Side-chain replacements in a nanobody designed against tRNA-uridine aminocarboxypropyltransferase

The target was tRNA-uridine aminocarboxypropyltransferase from Paraglaciecola: MTTIKTNKRQICEKCGYPQNTCLCVWVNPITAPLNIIILQHSKEAKHAKNTVKLLALGLKKITVLVGEKPDDWTELAQHVAKQPQDYSLFYPHEQSTSVESISSPELKQRVFPVNHNVIFIDASWRKALKIWHLNPWLQQCNNWHFTNPPDNQYHIRHTSQQDSLSTLESVAYVLEHTHNIDCSQLHALFSKMQQKCFLENYKQ

The starting nanobody, numbered sequentially along its chain, was: QVQLQESGGGLVQPGGSLRLSCAASGDISSLLGMGWYRQSPGKQRELVATIYDDGDTNHVYSVKGRFTISRENAKNAWYLQMNSLKPEDTGVYYCHAEGEGLRSSWGQGTQVTVSS

In silico complex, binder last:
Amino acid sequence: MTTIKTNKRQICEKCGYPQNTCLCVWVNPITAPLNIIILQHSKEAKHAKNTVKLLALGLKKITVLVGEKPDDWTELAQHVAKQPQDYSLFYPHEQSTSVESISSPELKQRVFPVNHNVIFIDASWRKALKIWHLNPWLQQCNNWHFTNPPDNQYHIRHTSQQDSLSTLESVAYVLEHTHNIDCSQLHALFSKMQQKCFLENYKQ
Amino acid sequence: QVQLQESGGGLVQPGGSLRLSCAASGDISSLLGMGWYRQSPGKQRELVATIYDDGDTNHVYSVKGRFTISRENAKNAWYLQMNSLKPEDTGVYYCHAEGEGLRSSWGQGTQVTVSS
């Protein structure tokens, strides 16, 4: 034992990151006109670089539900079954629709009205596939994918040739596309988290 | 893209067994999982069983205990062992490969007929 006070993993109570990588100065929450719902796999919730934590800091309102199996989401599943037209799921599937096909302002207001519920899955592709198959109620939602997303800015992970967006980037893209929300504060927060993590790894 | 070839279907009596095979070729490295689906006459195609790249499996209730999905990594092949077959298992069986994003592939299907 080095010291009783060497619990040096002191966490900033405001942003939830270690004090040496505190992000509070860059947390400027924005208001979204959509109800953002994240279905987060439990293994992602433990990942230190998970972007859902940043979303919770950068959005004034967000719902994060941790799970995998149908019993983990019973209430949401019941609401979707009652009112499926009020829910959109962003998960690419052969039957999904390009969100970019919703391009006129009139169509955006009809398809993604204020307080529409939008669901994202925060998981590796492998775990997202399991969530999709285990939870058939997800298939009742309007289902969307991205055709022309911006390049991802995830510098901490090696990206594949078919790079996918982080959950934060996906949420920002949807808000920007459907409601022209200025998500620059979310992108800046993400960039700073990555810079702080890079600096910490370099000093080691 | 992944290309899939099913085999092993046929005519069998109730209570009999069949083993379906699905051979995959092409860009297998992006494959996240494999599912077997079936389409009975007059019905929509339905999931039967799934195996993921970590080895976990899921089987629908109507086949649990009778059907077993498995994989043979050395051959890039997946199998559906079907035991205790019933007439209601009759249909066209498809393997379906799931990849990242919109990448997915279907086989052409193999007919399974269970009749006395």

All structures and effects on binding were computed predictions, and none was measured.

The binder was first altered by L102→P in CDR3, which tightened its predicted grip. Leucine had rested against target P92, H93 and H145; proline kept P92 and H145. Elsewhere, binder E98 gained a hydrogen bond to target H133, while binder E100 lost contact with target W125. Proline restricts the backbone and may have favored a suitable loop shape. This mutant became the parent.

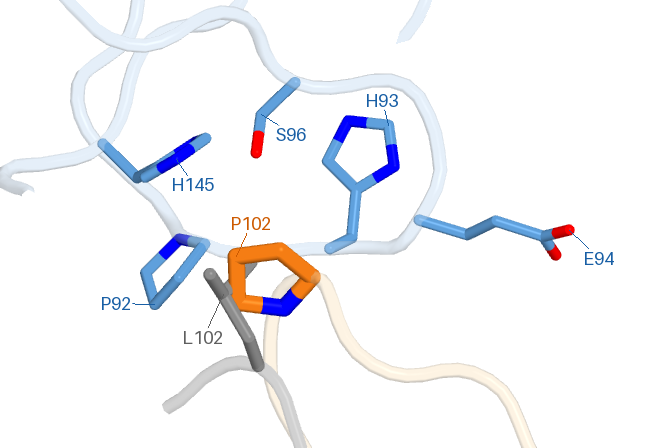
L102→P beside target P92, H93 and H145, with the old side chain gray, the new one orange and target residues blue. Each close-up shows one of several predicted models, with close polar atoms joined by dashes; only those that persist from model to model count as bonds in the text.

For L32→F + Y52→M, the prediction was a large loss of affinity. In the parent, L32 of CDR1 lay against target W125, and Y52 of CDR2 touched target L129 and K130 and hydrogen-bonded to H133. The mutant could not be placed reliably. Methionine lacks tyrosine's ring and hydroxyl, and phenylalanine may have crowded the tryptophan.

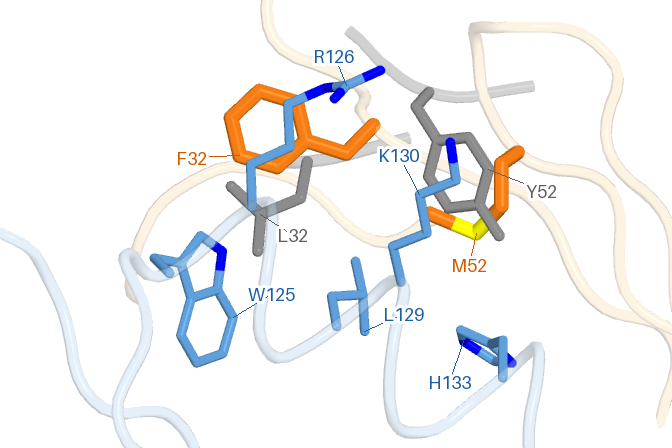
L32→F + Y52→M with target W125, L129, K130 and H133.

L32→Y + Y52→D + S104→N was expected to impair binding severely. No dependable binding mode emerged. Besides changing the same two positions, this mutant replaced the CDR3 serine that had hydrogen-bonded to target E94. A short, charged aspartate seemed a poor substitute for a ring lying on target L129.

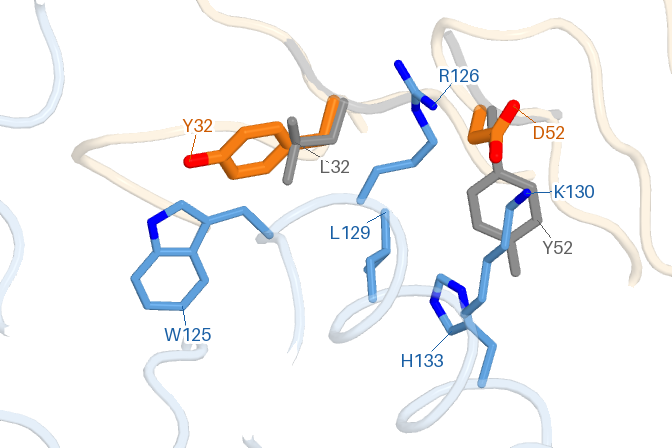
L32→Y + Y52→D overlaid on the parent's pose, near target W125, L129 and H133.

Introducing L32→S + S104→N greatly loosened the modelled grip. Although binder Y52 was retained, the complex was again uncertain. Serine offers little nonpolar surface to target W125, and asparagine may have been unable to reproduce the hydrogen bond to target E94.

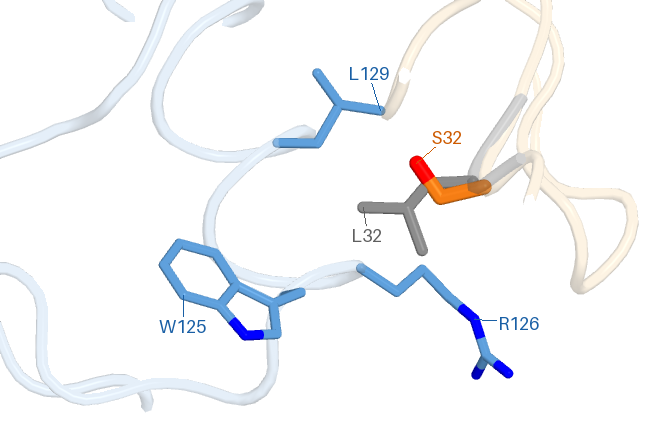
L32→S overlaid on the parent's pose, near target W125, R126 and L129.

With T50→R + S104→F, computed affinity fell sharply. In CDR2, R50 kept threonine's contact with target H133 and added a hydrogen bond, while binder Y52 lost its own bond to that histidine. Binder F104 lay against target H93 and E94 but lacked serine's hydrogen bond to the latter. The binder shifted, suggesting that the larger side chains did not fit the original arrangement.

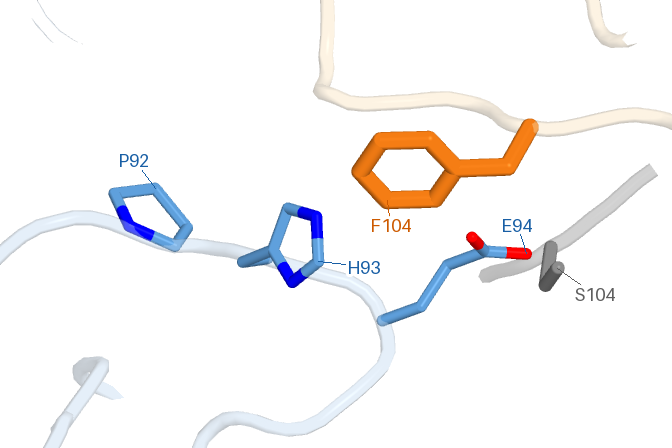
S104→F beside target P92, H93 and E94.

D53→N + D56→R in CDR2 was predicted to weaken binding greatly. The aspartates had formed salt bridges with target R126 and K130, respectively. No reliable complex was obtained, but removing both negative charges and placing arginine near a lysine plausibly made the loop a poor match for this basic patch.

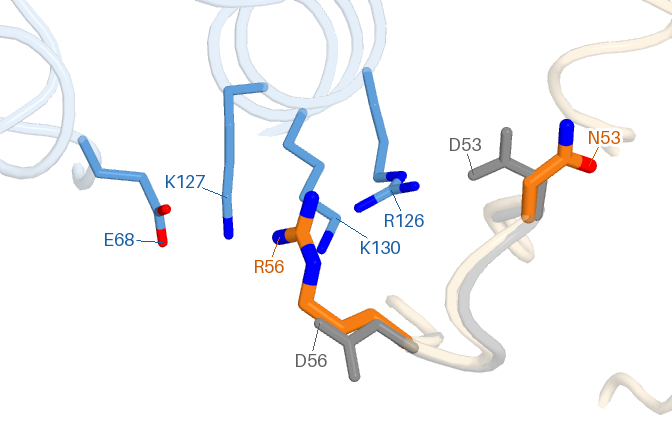
D53→N + D56→R overlaid on the parent's pose, near target R126 and K130.

The binder was next altered by D53→S + N58→L + G99→S, and its predicted grip tightened. In CDR2, N58 had only grazed target H133 and L134, whereas leucine settled against both, suiting their ring and aliphatic surfaces. Binder S53 exchanged the salt bridge with target R126 for a hydrogen bond, and position 99 in CDR3 made no persistent contact before or after. Improved nonpolar packing was a plausible cause, though no replacement was tested alone. All three were carried into the new parent.

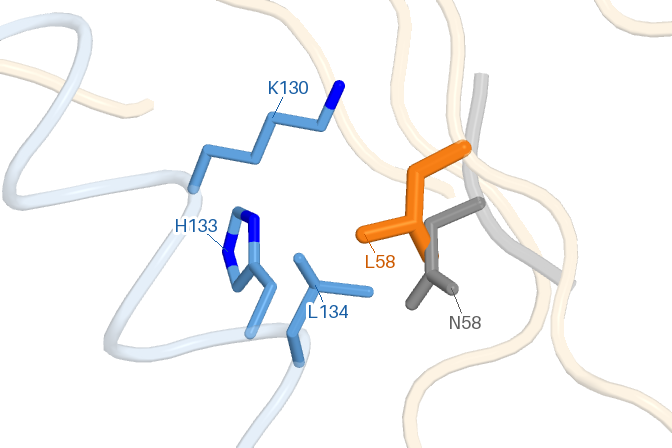
N58→L beside target K130, H133 and L134.

For S53→T + S104→D, the computed outcome was a steep loss of affinity. The serines had hydrogen-bonded to target R126 and E94, respectively. The mutant's placement was uncertain, but aspartate would probably repel that glutamate, and threonine's extra methyl group may also have interfered.

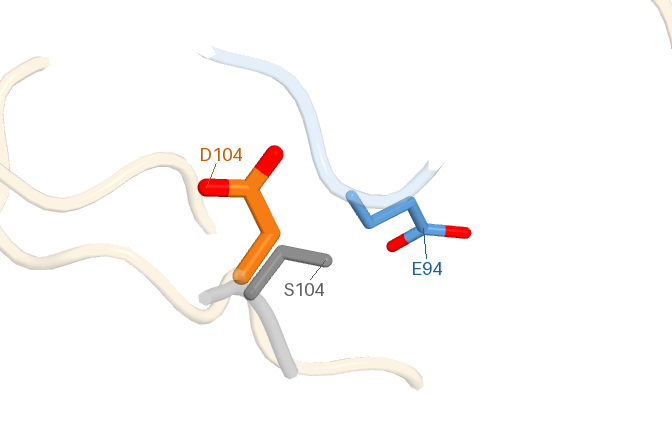
S104→D overlaid on the parent's pose, near target E94.

Y52→W + D56→H + R103→E strongly impaired modelled binding and left no credible complex. In the parent, Y52 touched target R126, L129, K130 and H133, D56 paired with target K130, and R103 of CDR3 had no lasting partner. Tryptophan may have been too bulky for so enclosed a site, and histidine would have forfeited the salt bridge.

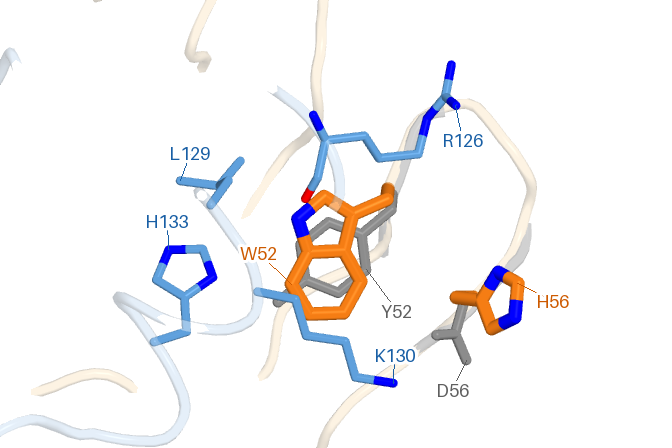
Y52→W + D56→H overlaid on the parent's pose, near target R126, L129, K130 and H133.

Changing the parent by Y52→L + D54→I + E98→R loosened its predicted hold considerably. Binder Y52 and E98 had both touched target L129 and hydrogen-bonded to H133, while D54 of CDR2 lay against target R126. Without a trustworthy structure, the loss of the ring could not be separated from the shift toward positive charge beside a basic helix.

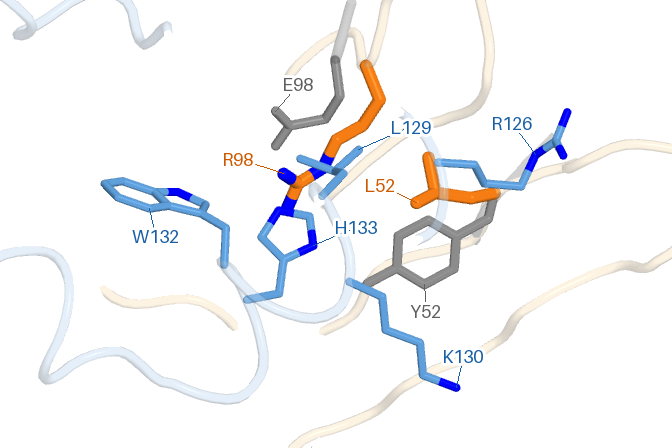
Y52→L + E98→R overlaid on the parent's pose, near target R126, L129 and H133.

For E98→L + E100→I in CDR3, predicted affinity dropped greatly. Binder E98 had contacted target L129 and H133, and binder E100 had rested on target W125. Nonpolar replacements might seem suited to these partners, yet no convincing complex formed, and the earlier contacts did not explain why.

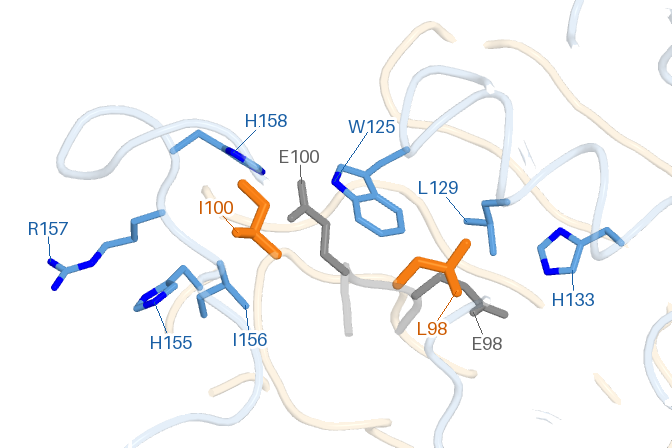
E98→L + E100→I overlaid on the parent's pose, near target W125, L129 and H133.

L58→I + P102→H + S104→N was expected to impair binding markedly. Isoleucine preserved the contacts with target H133 and L134, but the binder shifted. Histidine touched target P92 while losing proline's contact with target H145 and its backbone hydrogen bond to target E94, which asparagine scarcely reached. The damage therefore appeared to lie mainly in CDR3.

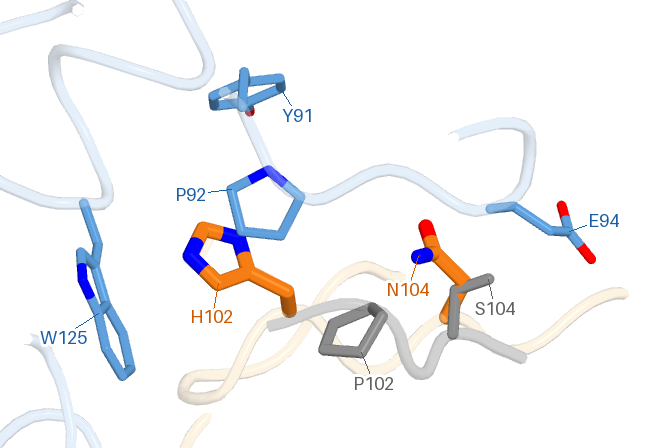
P102→H + S104→N near target P92 and E94, with the parent overlaid on the mutant's pose.

After L32→I + L58→S + R103→L, the modelled grip was much looser. Binder I32 kept target W125 and added L129, and position 103 still lacked a steady partner. However, binder S58 lost target H133 and only brushed L134. Binder Y52 also lost that histidine, which now hydrogen-bonded to binder T50. Poorer packing around this part of the helix probably outweighed the added contacts.

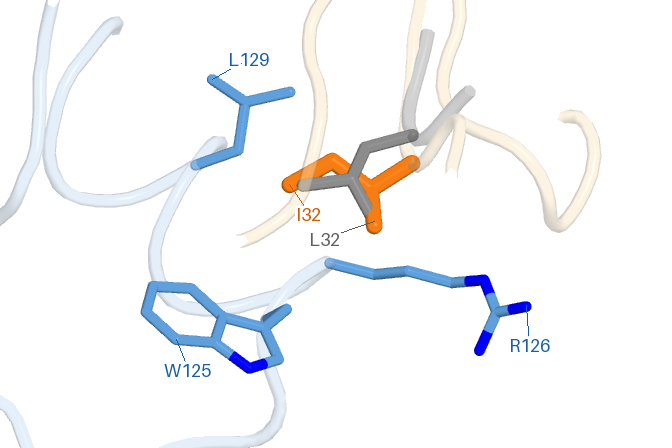
L32→I beside target W125, R126 and L129.

For E98→T + E100→P, the prediction was a gain of affinity. Threonine retained target L129 but gave up H133, proline stayed against target W125, and binder S53 lost its hydrogen bond to target R126. The contacts alone did not explain the gain, though proline may have stiffened the loop. Since leucine and isoleucine had fared badly here, shape seemed more important than simply removing charge. This mutant became the parent.

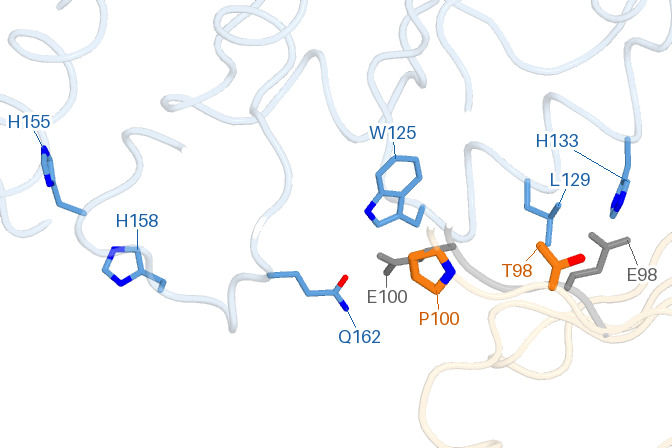
E98→T + E100→P with target W125, L129 and H133.

S53→K was predicted to impair binding. Both serine and lysine made only marginal contact with target R126, so the loss may have reflected repulsion between nearby positive charges. The parent was retained.

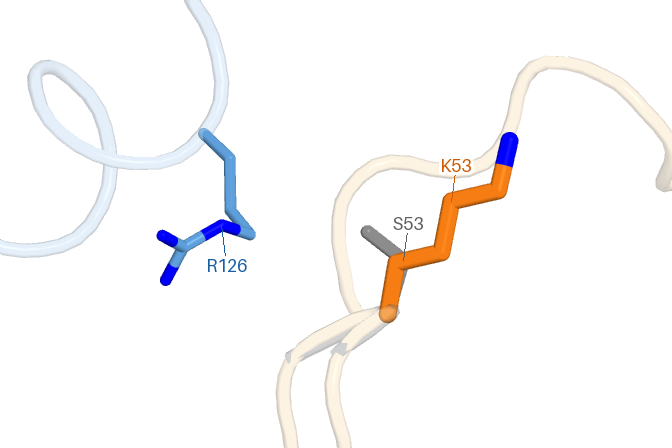
S53→K beside target R126.

The best design combined D53→S + N58→L + E98→T + G99→S + E100→P + L102→P and was predicted to bind far better than the starting nanobody: QVQLQESGGGLVQPGGSLRLSCAASGDISSLLGMGWYRQSPGKQRELVATIYSDGDTLHVYSVKGRFTISRENAKNAWYLQMNSLKPEDTGVYYCHATSPGPRSSWGQGTQVTVSS

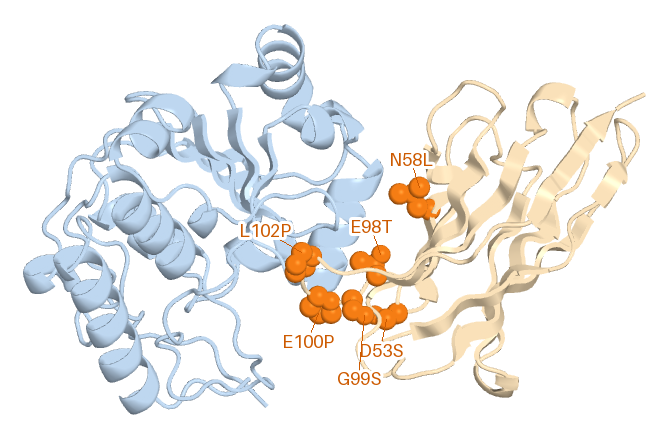
The final complex, with the target pale blue, the binder pale orange and side chains differing from the start as orange spheres.

Against the target's helical face, the predictions favored leucine at binder position 32 for target W125, tyrosine at 52 to span target R126, L129, K130 and H133, and leucine at 58 for target H133 and L134. Binder D54 and D56 supplied negative charges for target R126 and K130. In CDR3, they favored compact T98 and P100 against target L129 and W125, and P102 against target P92 and H145, with its backbone, the small polar S104 and framework W106 all hydrogen-bonding to target E94. They disfavored positive charge near the basic patch, replacement of binder L32, Y52 or S104, serine at 58, and leucine with isoleucine at 98 and 100. Apart from L102→P and S53→K, these preferences were inferred from combined replacements.